The target is the bacterial ATP synthase epsilon chain.

Target sequence: MANTFHCSVVTPERAVLETDATLVVFPAWDGEVGIMRGRAPLLTRMGIGLLRVKAEGGETLALYVDGGFAQMVDDKLTILTEQAKDPADLDPEEAQRLLAEAREMKATDPRAFQLRQAALERARVQRRLTSQ

Starting nanobody, numbered sequentially along its chain: DVQLVESGGGLVQAGGSLRLSCAASGFTFSTYFMYWGRQAPGKGREWVSGIDPKEGDTAYASSVKGRFTISRDNAKNTLYLQMNNLKPEDTALYYCARSEPGPPTEGETPTLHWGQGTQVTVSS

Computed backbone of the complex, before any changes:
């Protein structure tokens, strides 16, 4: 009997991934969070980056995610996110365009500043993931 | 407990300079957006400047841009505001502030955690 838990990754349009996993690592706002079977209940906001899933049988899957929520309850991990993309489908020209757009955002108050910096981080993460 | 303690205020003549410090404790300083705000007599509190935790990018209110410089030292858990070419209208109680925990949520107004402030008075 493997030390597995169920992992579900869902966008508004569909369930992108349903699998039994031994480890899931996802971006949080202050670093990465790892999930294994038996983890205490957790509800947290995700950041921007790679969601990595070590499936039963040893395969590692990776998805680019952009915000959302992670909930772990009763050994079931549910990831709700607006985007879940294969990193190979990210486009370096799109990443560069996102960077240019973010640099043009005005930062006239704390909320506007934080939104600009989130847009910059999104673009920088995508550029990093496409620069190989 | 989150604590933000400002210092470095005082009386200065117009055209002069001051450097404000904000000592932070009770939280992981290096992961938060940090801000300076100010409140002039008879006016509401206004944002002055901000600095992000990851890339160190900064932003300024138009009234202080080019004259004020925000910086941070994550090793010392300290936020700074270098104020040059001070004017009488810069007279205010200056506050350090930390962002709320977690990533910003679209459509929400952030709630900031404010310090007690340090007085800056600029004479003509």
């Amino acid at each position: 009997m493997a030390n597995t838990f169920h992992c579900s990754v869902v966008t508004p349009e569909r369930a992108v991934l349903e699998t039994d996993a031994t480890l899931v690592v996802f971006p949080a706002w202050d670093g990465e969070v790892g999930i294994m079977r038996g983890r205490a209940p957790l509800l947290t906001r995700m950041g921007i980056g790679l969601l990595r899933v070590k499936a039963e049988g040893g395969e590692t899957l990776a998805l680019y995610v952009d915000g959302g929520f992670a909930q772990m309850v009763d050994d079931k991990l549910t990831i709700l996110t607006e985007q879940a993309k294969d990193p190979a489908d990210l486009d370096p020209e799109e990443a560069q365009r996102l960077l240019a757009e973010a640099r043009e955002m005005k930062a006239t108050d704390p909320r506007a500043f934080q939104l600009r910096q989130a847009a910059l981080e999104r673009a920088r993460v995508q550029r990093r993931l496409t620069s190989q | 407990d989150v604590q933000l303690v400002e210092s470095g205020g005082g009386l200065v003549q117009a055209g002069g300079s001051l450097r404000l410090s904000c000592a932070a404790s009770g939280f992981t300083f290096s992961t938060y957006f940090m801000y300076w705000g100010r409140q002039a007599p008879g006016k509401g509190r206004e944002w002055v400047s901000g600095i992000d935790p990851k890339e160190g990018d900064t932003a300024y209110a138009s009234s202080v841009k080019g004259r004020f410089t925000i910086s941070r030292d994550n090793a010392k858990n300290t936020l700074y505001l270098q104020m040059n070419n001070l004017k009488p209208e810069d007279t205010a109680l200056y506050y350090c502030a930390r962002s709320e925990p977690g990533p910003p949520t679209e459509g929400e107004t952030p709630t900031l955690h404010w310090g007690q402030g340090t007085q800056v008075t600029v004479s003509s």

Every binding outcome here, like every structure, comes from prediction rather than measurement.

Q: How does F33N/T105Y compare with the starting nanobody?

A: Predicted affinity is higher, and this mutant becomes the incumbent, the design on which further changes are made. In CDR1, N33 keeps the phenylalanine's contact with target F113 but gives up target Q114 and Q117. In CDR3, Y105 hydrogen-bonds to target R45 as threonine does, but also lies against it and makes a backbone hydrogen bond to target R111. Aromatic rings pair well with arginine, which may help, though this mutant cannot separate the two changes.

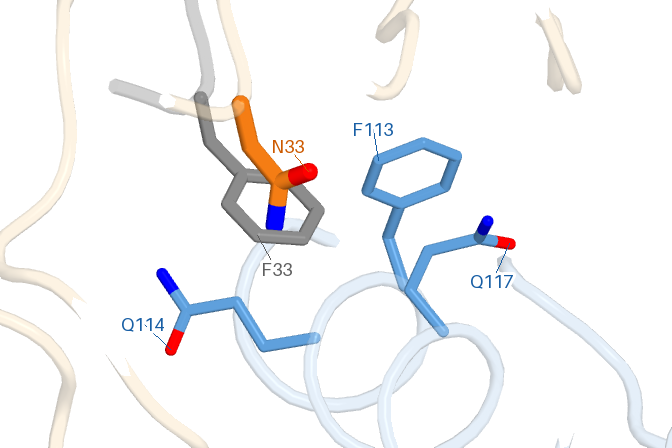
F33N beside target F113, Q114 and Q117, with the old side chain gray, the new one orange and target residues blue. These views use one predicted model apiece and draw its polar contacts as dashes; only those that persist from model to model count as bonds in the text.

Q: What does T31R/P104L do to the incumbent?

A: Computed binding goes down. Binder position 31, in CDR1, touches target D30 with either side chain. In CDR3, P104 rests against target R111, Q114 and L115, whereas leucine misses L115. The hydrogen bond from binder Y35 to target Q114 also disappears. Proline's rigid ring may help shape the loop, but either change could be responsible.

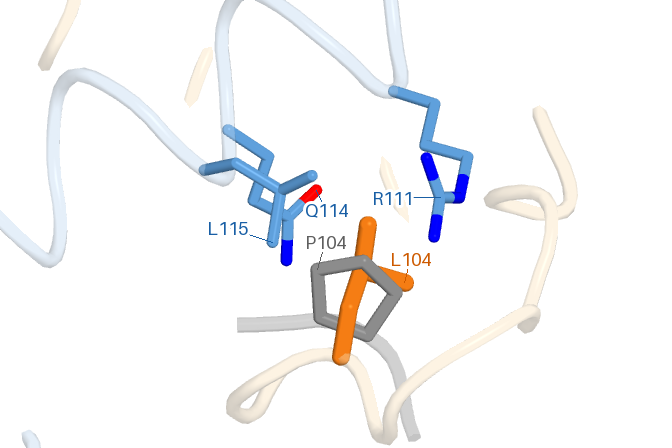
P104L with target R111, Q114 and L115.

Q: How does P103I, in CDR3, fare?

A: It is a poorer predicted binder. Proline touches target W29 and A118 while its backbone hydrogen-bonds to target R45. Isoleucine trades all of these for target G47 and I48, suggesting that the loop shifts once the ring is gone. A new salt bridge from binder E108 to target R45 is apparently not enough to compensate.

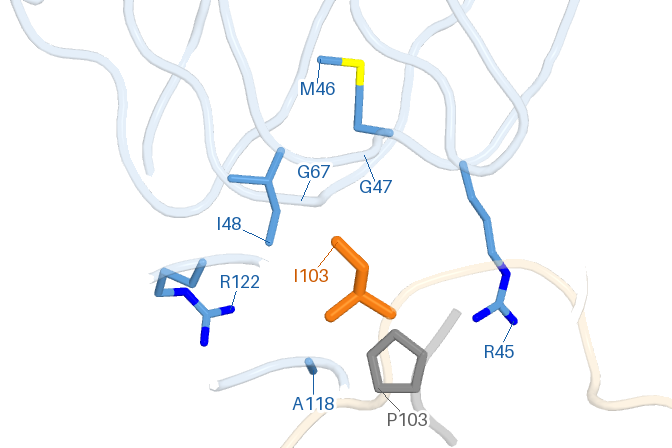
P103I among target residues including R45, G47, I48 and A118.

Q: What happens with T58D/Y105R?

A: The pair is predicted to destabilize the complex. Binder position 58, in CDR2, retains its backbone hydrogen bond to target R116. Binder R105 loses the tyrosine's interactions with target R45 and R111 and brings a positive charge close to R45. Repulsion is a plausible cost, despite new salt bridges from CDR2 to target R116 and R124, although Y105R is not tested alone.

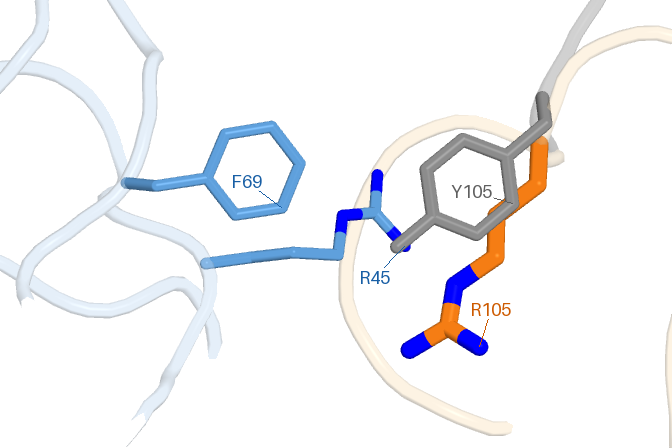
Y105R with target R45 and F69.

Q: What about Y105T, which restores the starting threonine?

A: Predicted affinity is lower. Threonine still hydrogen-bonds to target R45, but the ring's contact with that arginine and the backbone bond to target R111 are gone. Binder P103 now touches target R45 without hydrogen-bonding to it. Because binder N33 stays in place, this mutant shows that the tyrosine contributes in its own right, probably by offering a broad surface along with its hydroxyl.

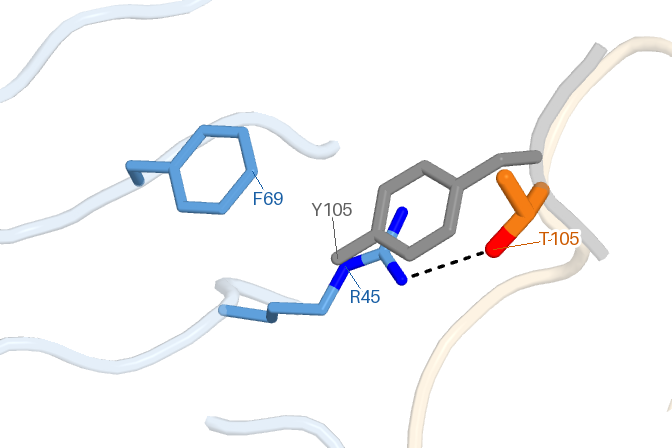
Y105T with target R45 and F69.

Q: What is the effect of E55L in CDR2?

A: By the model, this mutant is less likely to bind. Both side chains lie against target R124, so the local contacts do not explain the result. Glutamate may suit the positively charged surroundings better than leucine does. Distant contacts also shift, with binder Y35 losing its hydrogen bond to target Q114 and binder P103 leaving target W29.

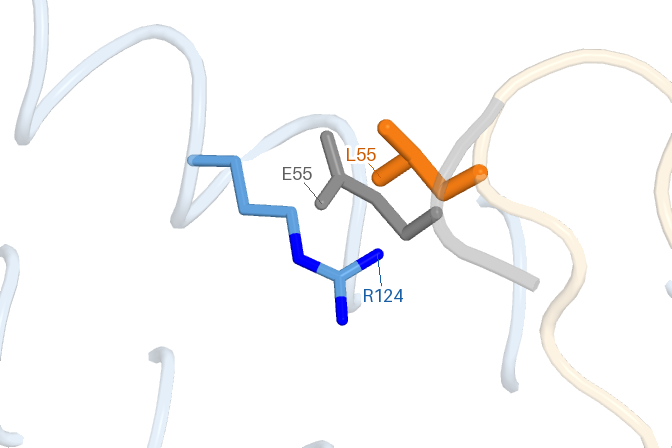
E55L next to target R124.

Q: How does P104L do on its own?

A: Computed binding goes down. Leucine keeps the contact with target Q114 but loses target R111 and L115. Nearby, binder P101 leaves target D30, and binder P103 leaves target W29 and A118. These losses fit the idea that the proline holds this stretch of CDR3 in shape. The change is therefore unfavorable even without T31R, whose own effect remains unknown.

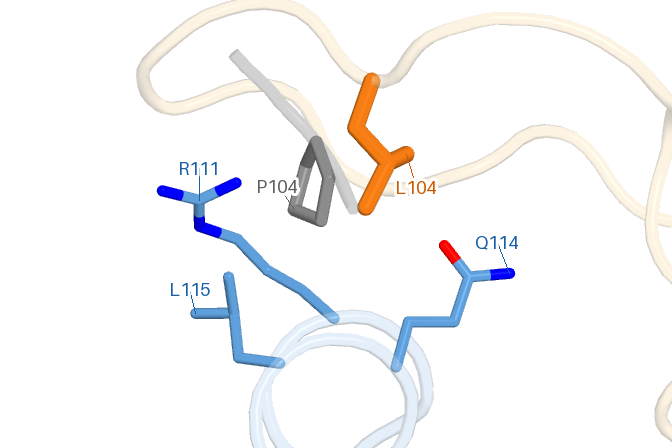
P104L alongside target R111, Q114 and L115.

Q: What comes of Y32L/N33H in CDR1?

A: The result is a poorer predicted binder. Binder Y32 only grazes target D30, and leucine only grazes target W29, while histidine meets target F113 just as asparagine does. These local contacts explain little. The cost may be indirect, since binder D52 loses its hydrogen bond to target Q117 and CDR3 loses contact with target D30 and A118.

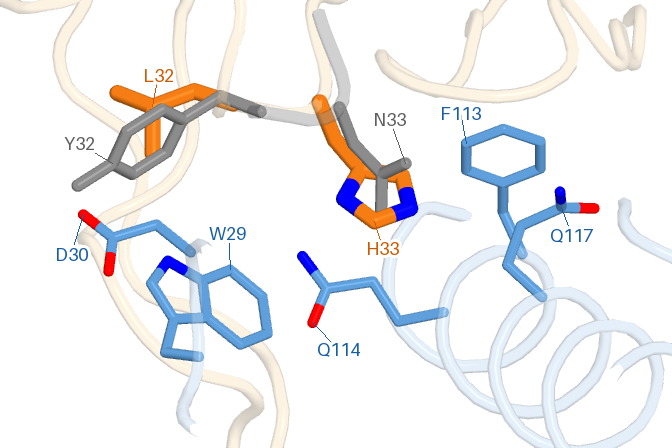
Y32L/N33H with target W29, D30, F113, Q114 and Q117.

Q: How does Y32D/P101K compare with the incumbent?

A: Its predicted affinity is lower. Neither new side chain finds a lasting partner on the target. Binder Y32 has little contact to lose, but P101, in CDR3, sits against target W29 and D30. Losing that fit may matter, though the two changes cannot be told apart here. A salt bridge forms between binder E106 and target R122, while the one between binder K54 and target E121 breaks.

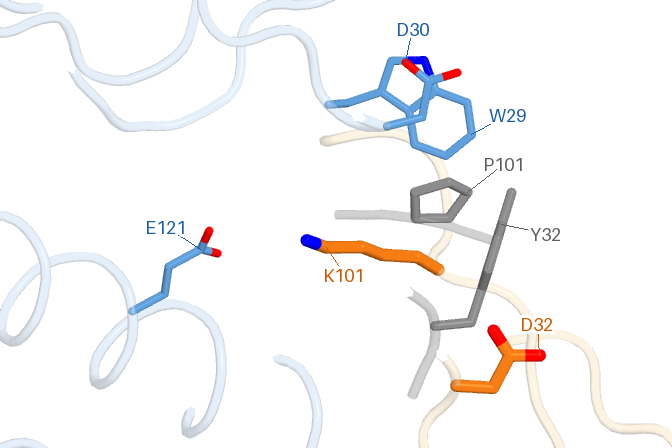
Y32D/P101K with target W29, D30 and E121.

Q: What does I51F/D57E do in CDR2?

A: Computed binding goes down sharply. Binder position 51 hardly reaches target F113 with either residue. Binder E57 preserves the aspartate's salt bridge to target R124 and adds contact with target L120, but touches target Q117 without the former hydrogen bond. Glutamate's extra methylene may misplace the carboxylate, or the bulky phenylalanine may disturb the loop from within.

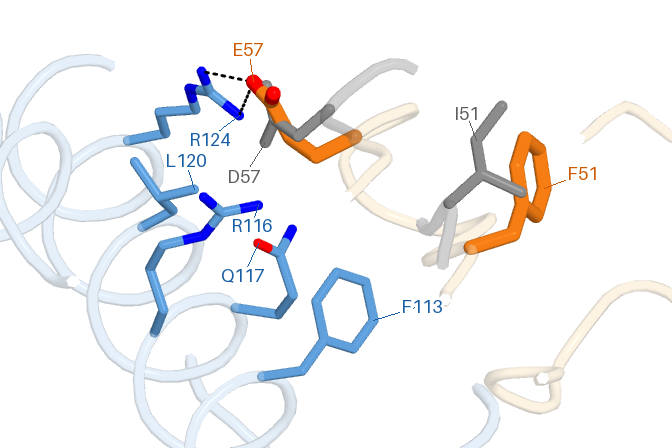
I51F/D57E with target F113, R116, Q117, L120 and R124.

Q: And N33V/T58A?

A: The model makes this mutant less likely to bind. Binder V33 keeps target F113 and adds target Q117, while binder A58 lacks the threonine's backbone hydrogen bond to target R116. Alanine has the same backbone groups, so that loss suggests CDR2 has moved. The loop gains salt bridges to target R116 and R124, but binder D52 no longer hydrogen-bonds to target Q117. Extra salt bridges need not mean a better fit overall.

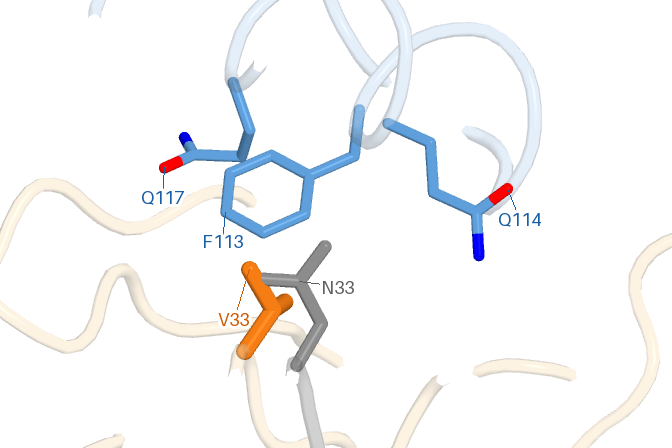
N33V with target F113, Q114 and Q117.

Q: What follows from D57R?

A: This change is predicted to destabilize the complex greatly. The binder's aspartate hydrogen-bonds to target Q117 and pairs with target R124. Arginine does neither, instead touching target L120 and placing its charge near target R116. Repulsion probably contributes, but the earlier mutant with glutamate here also fares badly and also lacks the Q117 bond, so length may matter along with charge.

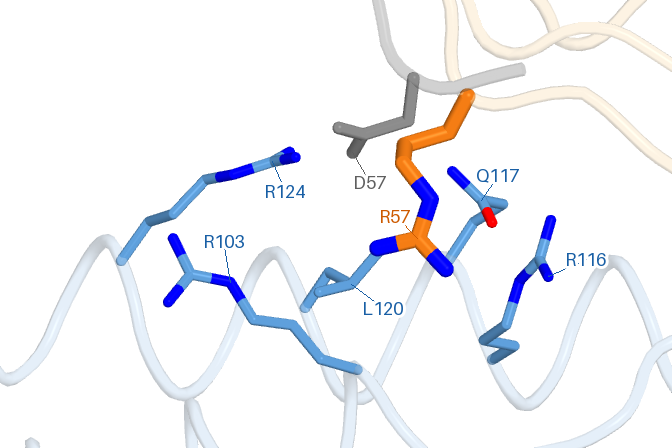
D57R among target R103, R116, Q117, L120 and R124.

Q: How does N33P/P104I fare?

A: It is a far poorer predicted binder. Binder P33 gives up target F113 and merely brushes target W29. Binder I104 holds target Q114 and L115 but loses target R111. CDR2 is affected too, as binder D57 loses its salt bridge to target R124. Adding a proline to one loop and removing one from another may reshape both, and their shares of the loss cannot be separated.

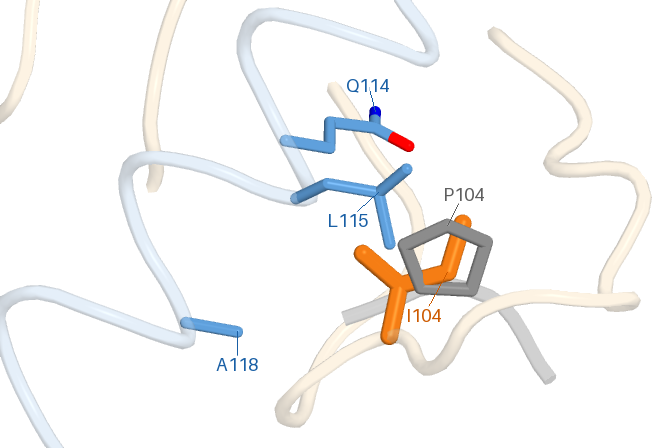
P104I with target Q114, L115 and A118, the old binder laid onto the new pose.

Q: What happens with S99A in CDR3?

A: Predicted affinity is lower. Serine hydrogen-bonds to target Q114, whereas alanine, lacking the hydroxyl, scarcely reaches it. Binder Y35 also switches its hydrogen bond from target Q114 to the backbone of target P110. Although binder E100 gains a backbone bond to target Q114, the small serine seems to help organize the polar contacts around that glutamine.

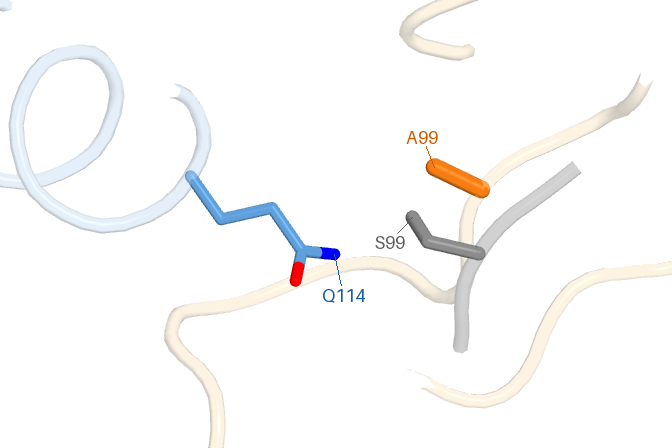
S99A next to target Q114.

Q: What is the effect of P110L in the binder's CDR3?

A: Computed binding goes up, and this mutant becomes the incumbent. Leucine keeps the proline's contacts with target R111 and Q114 and also reaches the target's own P110. CDR1 gains hydrogen bonds as well, from binder Y32 to target D30 and from binder N33 to target Q114. The longer nonpolar side chain probably fills space against the target helix, and a freer backbone may let the loops settle.

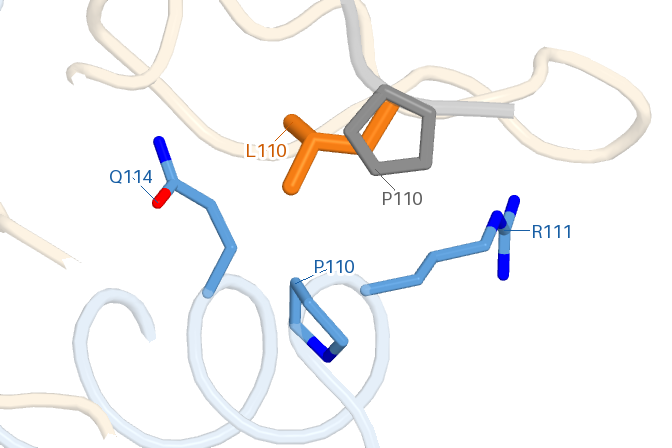
Binder P110L with target P110, R111 and Q114.

Q: What does Y35G do to this incumbent?

A: The mutant is less likely to bind, by the model. In CDR1, Y35 lies against target P110 and F113 and hydrogen-bonds to target Q114. Glycine has no side chain to do either job. Binder W47 picks up target F113 and binder A59 picks up target A107, but these contacts apparently cannot replace the ring and its hydroxyl.

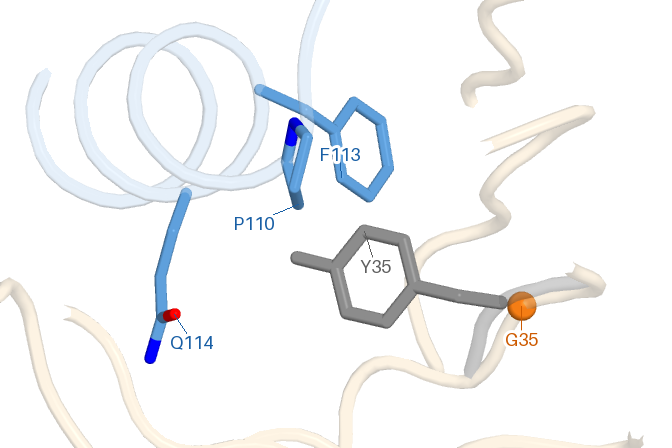
Y35G with target P110, F113 and Q114.

The best design overall carries F33N/T105Y/P110L. It is a far better predicted binder than the starting nanobody, and its interface is modelled with confidence.

Final sequence: DVQLVESGGGLVQAGGSLRLSCAASGFTFSTYNMYWGRQAPGKGREWVSGIDPKEGDTAYASSVKGRFTISRDNAKNTLYLQMNNLKPEDTALYYCARSEPGPPYEGETLTLHWGQGTQVTVSS

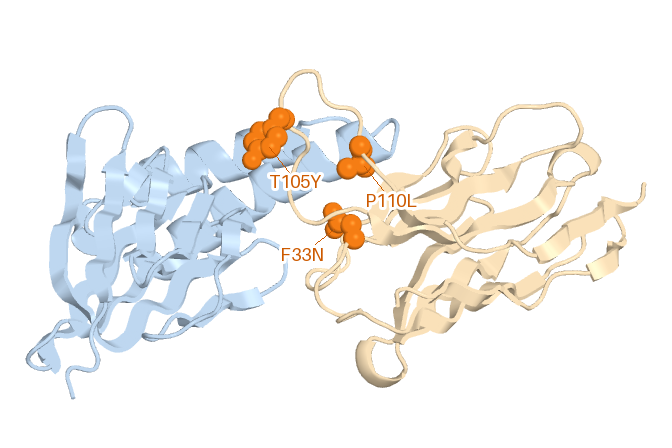
The whole final complex, with the target pale blue, the binder pale orange and the side chains that differ from the start as orange spheres.

The predictions favor a binder that covers the target's helical surface from P110 to R124 while reaching target W29, D30 and R45. Single changes support tyrosine at binder position 105, against target R45, and leucine at binder position 110, against target P110. Around target Q114, they favor the hydroxyls of binder Y35 and S99, with the tyrosine ring also covering target P110 and F113. Binder N33 joins this network, though its own benefit is never isolated.

In CDR2, the predictions favor acidic side chains near target R124: glutamate at binder position 55 and especially aspartate at 57, which also hydrogen-bonds to target Q117. In CDR3, they favor proline at binder positions 103 and 104 and, less certainly, at 101.

By the same predictions, a designer should avoid positive charge at binder position 57 and probably at 105, since both face target arginines. They also argue against swapping binder P103 or P104 for branched nonpolar residues, and against trimming away the side chains that hydrogen-bond to target Q114.